Designing a minibinder against a bacterial HMA domain

The target is a bacterial HMA domain-containing protein, with this sequence: MIKTNFKITNLDCEACIKLSTMALKKLPSVQTVKINLESGATEVESNQELEWEDIKTALVEVDKIAEK

The starting binder is a helical protein of 93 residues: SEEAVYEEAKEDYEEIKRLVAKFKRLVASGAPLKEIISAYKEARDLIMALLIPLEISDYEKYREELERFKKEAEAMGEESKRIFKEVLRKANQ

This is the structural model for those sequences.
Amino acid sequence: MIKTNFKITNLDCEACIKLSTMALKKLPSVQTVKINLESGATEVESNQELEWEDIKTALVEVDKIAEK
Amino acid sequence: SEEAVYEEAKEDYEEIKRLVAKFKRLVASGAPLKEIISAYKEARDLIMALLIPLEISDYEKYREELERFKKEAEAMGEESKRIFKEVLRKANQ
């Protein structure tokens, strides 16, 4: 399992977390997603290393903004 | 599993109905624009969260119910979008 950590900067509700989770799970080999609503701290576990640009793109498609 | 997809979609569908109702109540009562925007975005986000797994999953056992959830969520999304656009139009007057 590979862990990728970053922040989603524009979360304001539980629906945002669920949407962000579903968007990230479209990425290849993603197994789990943990998101903290208040901080935006996000941890994605996957079997393969994720490309940062793919993470940003998946989230932008659902109006979410990620920062390292 | 298809059963897990169905249960999550059912829960989301019921919550979407509550969120859309809340959004509509805030609009009808003339709530502050910031509250209306927040309620709209919450409903929109959950609608999208329901639709994403349904677009990429194969389903047979629960097809009728899942298609109903999908169609009704899409309809609520379109209606809420129309209402929200009118709210924004009036706010610019």

The site is mostly helical, made up of the target's A15, C16, K18, L19, M22, A23, K25, K26 and V62, with C13, D63 and K64 in loops. It mixes hydrophobic side chains with charged ones, chiefly lysines. The starting binder meets it with helix 2 and part of helix 1. Each design below makes one replacement in the incumbent, the best design so far, and is compared with it. All structures and binding outcomes here are computed, and none is measured.

Problem: What happens with D to Y at binder position 45?

Solution: Predicted binding is greatly reduced. D45, on helix 2, rests against the target's A15 and L19 and forms a salt bridge with its K64. The tyrosine design cannot be placed on the target with confidence. Losing the negative charge, adding a bulky ring, or both could be responsible, and D45 stays.

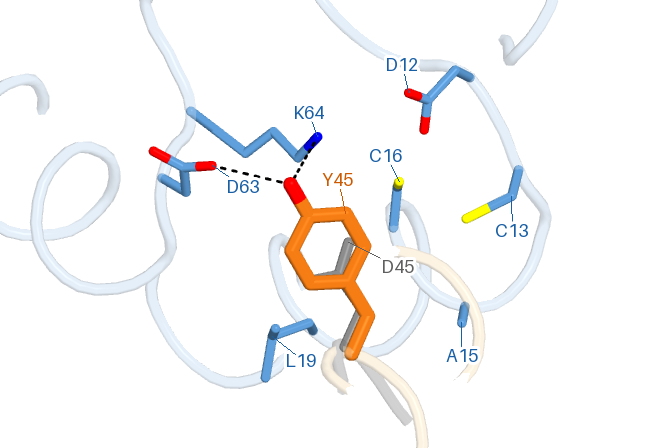
D to Y at position 45 near the target's A15, L19 and K64, with the old side chain in gray, the new one in orange and target residues in blue. These views use one predicted model apiece and draw its polar contacts as dashes; some don't hold up in repeat predictions, and the text doesn't count them.

Problem: How does the binder fare with R to N at position 44?

Solution: It ranks far worse. R44 reaches from helix 2 to a salt bridge with the target's D63, although this brings it near the like charge of target K64. The short, neutral asparagine makes no lasting contact, which suggests that the bridge is worth more than the repulsion costs.

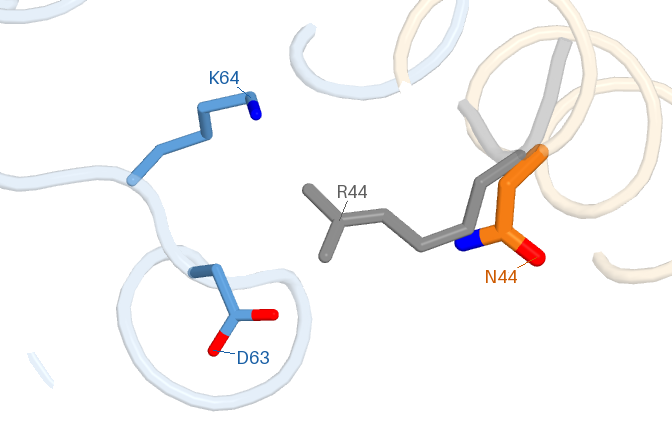
R to N at position 44, with the target's D63 and K64.

Problem: What does D to E at binder position 12 do?

Solution: Computed binding goes down sharply. D12, on helix 1, lies against the target's K18 and pairs with its charge. With glutamate, the binding arrangement becomes uncertain. The charge is the same and the side chain only one carbon longer, so precise geometry probably matters here.

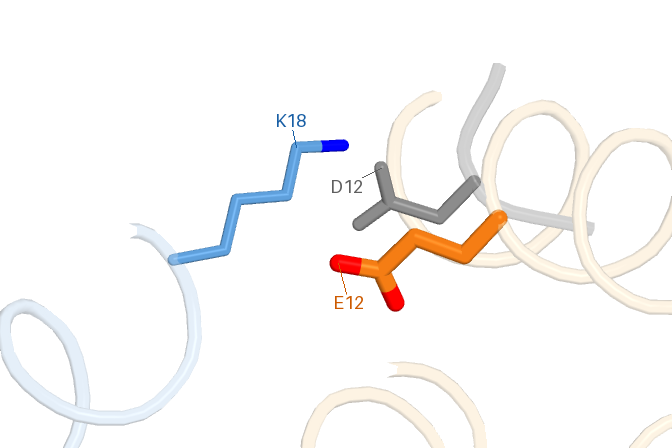
D to E at position 12, beside the target's K18.

Problem: Where does E to V at position 42 leave the binder?

Solution: It is expected to be a much weaker binder. E42, on helix 2, touches the target's loop residue C13, while the valine design has no dependable placement. Valine removes a charge and is less comfortable in a helix, but the contacts do not reveal whether either matters.

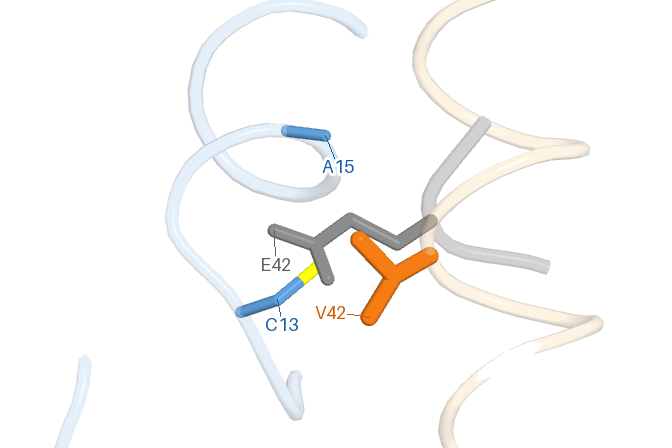
E to V at position 42, with the target's C13 and A15.

Problem: What follows from K to L at binder position 24?

Solution: Predicted binding is essentially unchanged. Neither side chain at this helix 1 position keeps contact with the target, so trading charge for hydrophobicity has little apparent bearing on the interface. The incumbent stands.

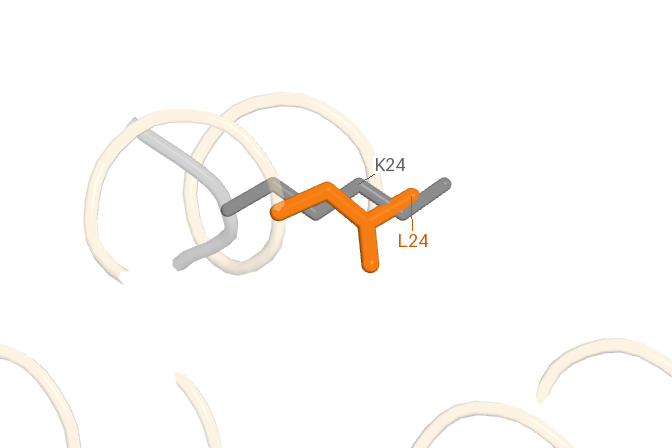
K to L at position 24, with no target residue close enough to draw.

Problem: What is the effect of I to F at binder position 52?

Solution: The design ranks far worse. I52, on helix 2, packs against the target's M22 and K26, whose long carbon chain offers a hydrophobic surface despite its charged tip. With phenylalanine, no reliable complex emerges. Both residues are hydrophobic, so the ring's size or shape is the likely difficulty.

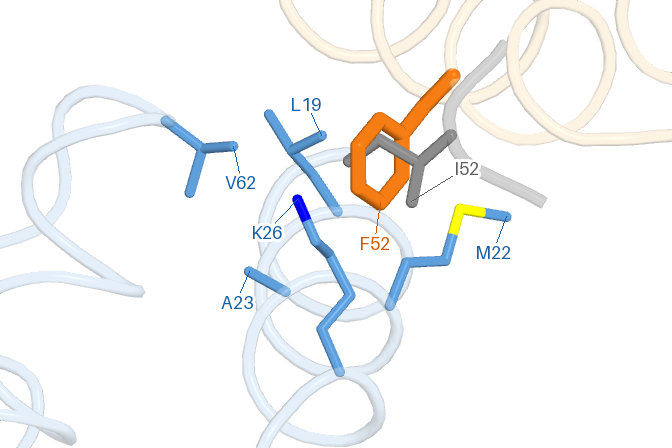
I to F at position 52, among the target's L19, M22, A23, K26 and V62.

Problem: How does E to M at binder position 8 compare?

Solution: It ranks about the same. On helix 1, E8 forms a salt bridge with the target's K18, whereas M8 leans on the target's M22. The hydrophobic contact may make up for the lost bridge, or neither may count for much. The incumbent keeps E8.

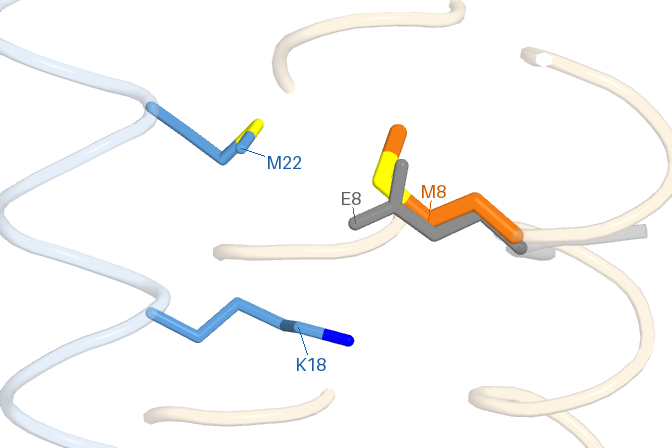
E to M at position 8, with the target's K18 and M22.

Problem: What comes of M to F at binder position 48?

Solution: Computed binding goes down. This helix 2 position packs against the target's L19 both before and after, so the contacts alone do not explain the drop. A rigid, flat ring may fit that leucine less well than flexible methionine does.

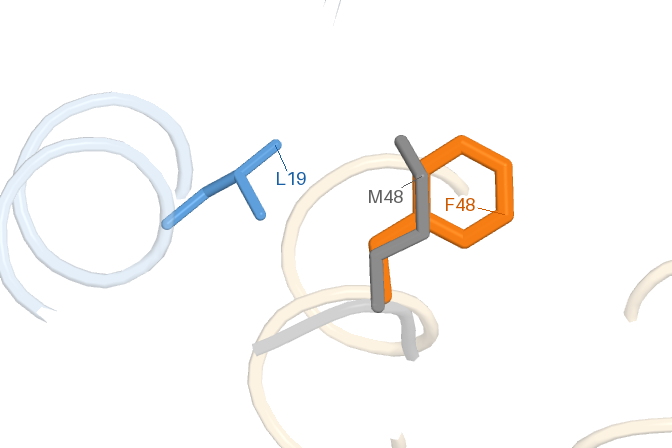
M to F at position 48, next to the target's L19.

Problem: What about E to M at binder position 42?

Solution: Predicted binding is much reduced. Where E42 touches the target's C13, methionine leaves the whole placement in doubt, as valine does. Methionine suits helices well, so helix preference cannot account for both results. The loss of glutamate's charge or polarity is a more plausible shared cause.

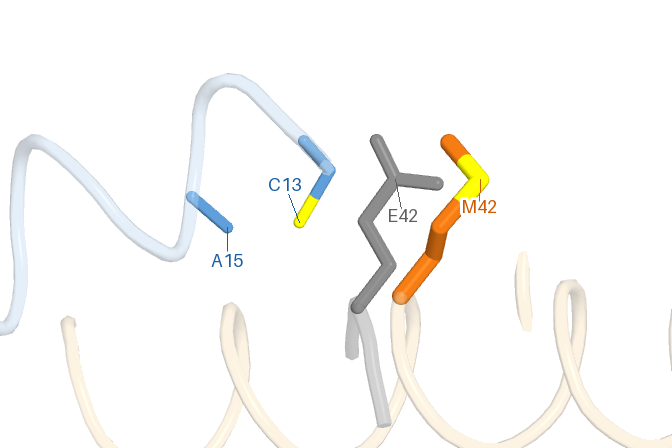
E to M at position 42, near the target's C13 and A15.

Problem: How does M to L at binder position 48 turn out?

Solution: This design is expected to be a stronger binder, and it becomes the incumbent. The partner is still the target's L19. Since leucine ranks above methionine and phenylalanine below it, the inference is that a compact, branched side chain fits this surface best of the three. L48 is carried forward.

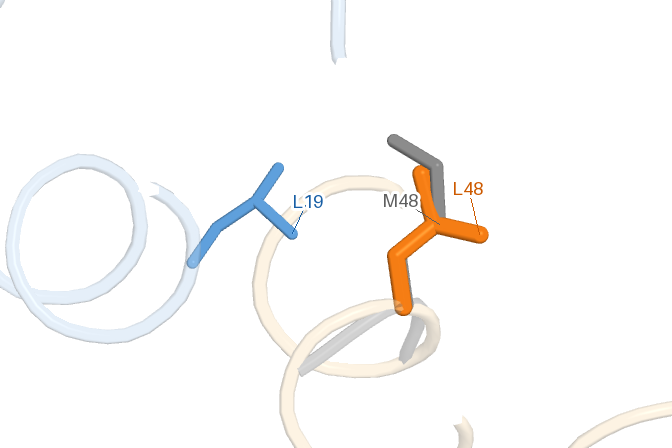
M to L at position 48, beside the target's L19.

Problem: What does F to Y at binder position 84 bring?

Solution: Computed binding holds about level. The position is on helix 3, and neither ring has a persistent contact with the target, so the added hydroxyl has no evident partner there. F84 stays.

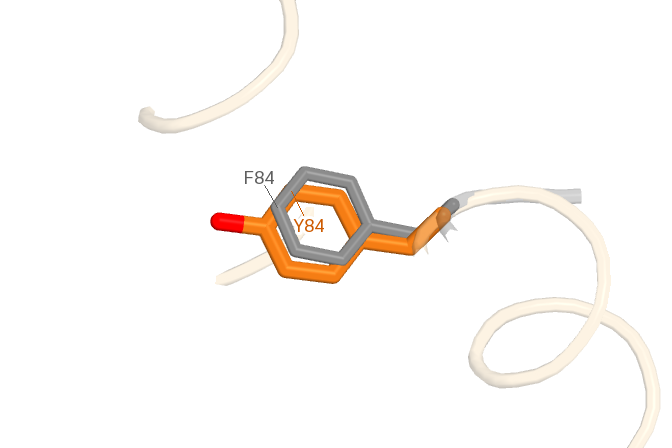
F to Y at position 84, with no target residue near enough to show.

Problem: How does the binder respond to A to Y at position 49?

Solution: It ranks far worse. A49, on helix 2, tucks its methyl group against the target's K18 and L19. The tyrosine design settles into no trustworthy arrangement, probably because the surfaces meet too closely here to admit a ring.

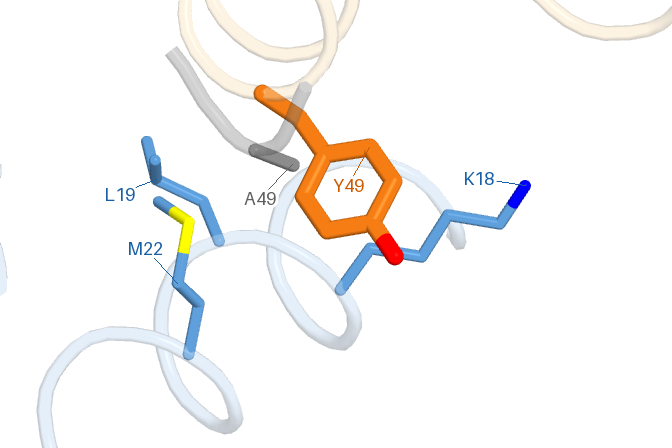
A to Y at position 49, with the target's K18, L19 and M22.

Problem: And A to W at the same position?

Solution: Predicted binding again falls steeply. Alanine's fit against the target's K18 and L19 gives way to a complex that cannot be modelled confidently. Tryptophan is larger still than tyrosine, so both results point to a shortage of room. A49 remains.

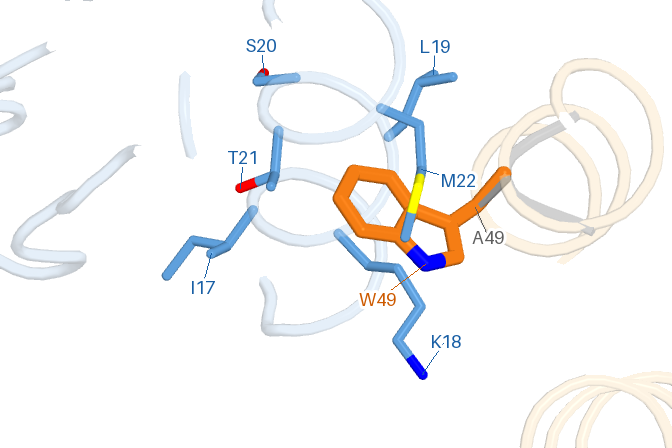
A to W at position 49, laid onto the earlier design's pose, with target residues I17 through M22.

Problem: What results from E to R at binder position 7?

Solution: The ranking stays about the same. Although it neighbors the binder's E8 on helix 1, this position holds no steady contact with the target as either residue. That probably explains why reversing the charge matters so little, and E7 is kept.

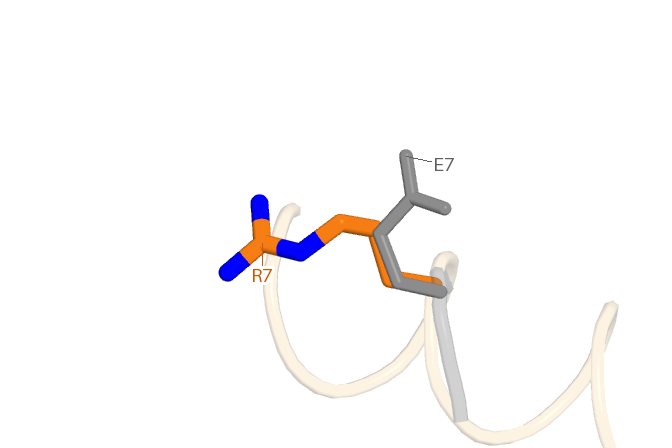
E to R at position 7, with no target residue within drawing range.

Problem: What happens with P to L at binder position 53?

Solution: Predicted binding is greatly improved, making this the new incumbent, with L48 and L53 together. Proline and leucine both pack against the target's M22, but contacts shift elsewhere. The binder's E55 gains a salt bridge with target K26 and its I56 comes to rest on target K25, while its E42 loses touch with target C13.

Proline lacks a backbone NH for helical hydrogen bonding, so replacing it may let this stretch of helix 2 settle against the target. Leucine may also cover M22 better. The lost contact suggests that touching C13 is dispensable, at least in this design, leaving the sensitivity of position 42 unexplained.

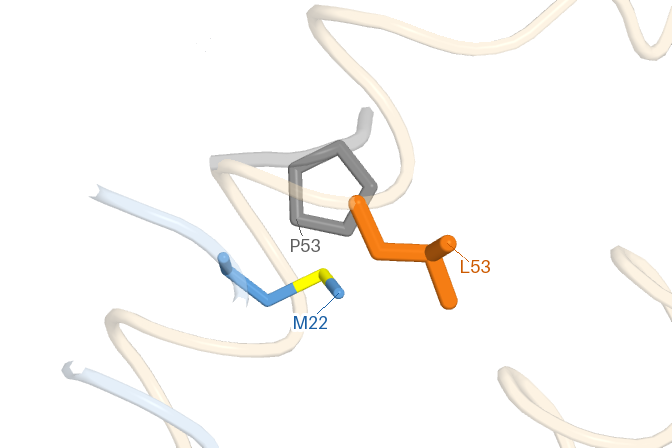
P to L at position 53, against the target's M22.

Problem: How does L to F at binder position 53 compare?

Solution: Computed binding is about unchanged, and L53 stays. Phenylalanine packs on the target's M22 just as leucine does. That two different shapes serve similarly supports the inference that the earlier gain comes from exchanging proline for a larger hydrophobic residue with an ordinary backbone.

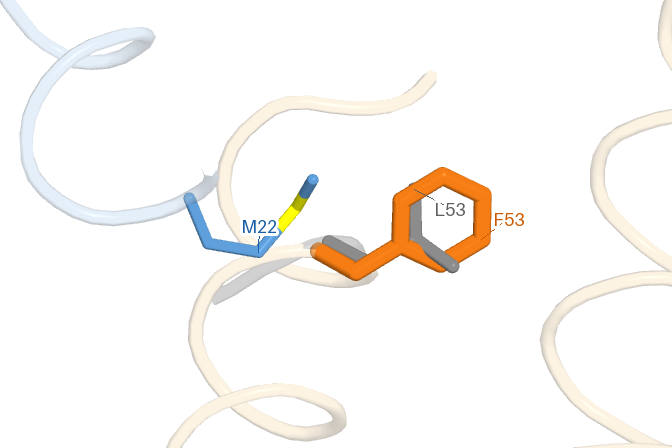
L to F at position 53, with the target's M22.

The best design overall carries M to L at position 48 and P to L at position 53. It ranks far better than the start, and its interface is predicted with confidence. Its sequence is: SEEAVYEEAKEDYEEIKRLVAKFKRLVASGAPLKEIISAYKEARDLILALLILLEISDYEKYREELERFKKEAEAMGEESKRIFKEVLRKANQ

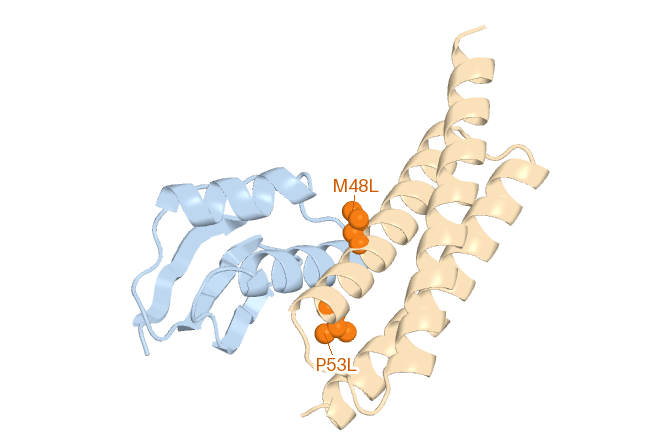
The whole final complex, with the target in pale blue, the binder in pale orange and the side chains that differ from the start as orange spheres.

Against this target, the predictions favor a helix that lays fitted hydrophobic side chains over the target's L19 and M22. On the binder, that means leucine at 48, a small alanine at 49, isoleucine at 52, and leucine or phenylalanine in place of proline at 53. The binder's L46 also packs on target K18, and its I56 on target K25 and K26, though neither position is tested.

Around this patch, the predictions favor complementary charges: binder D12 for target K18, binder D45 for target K64, and binder R44 for target D63. The untested binder E55 adds a bridge to target K26, while position 8 accepts glutamate or methionine. They argue against aromatic rings at binder positions 45, 48, 49 and 52, a longer acid at 12, asparagine at 44, and valine or methionine in place of E42. The replacements tried away from the interface, at 7, 24 and 84, make little predicted difference.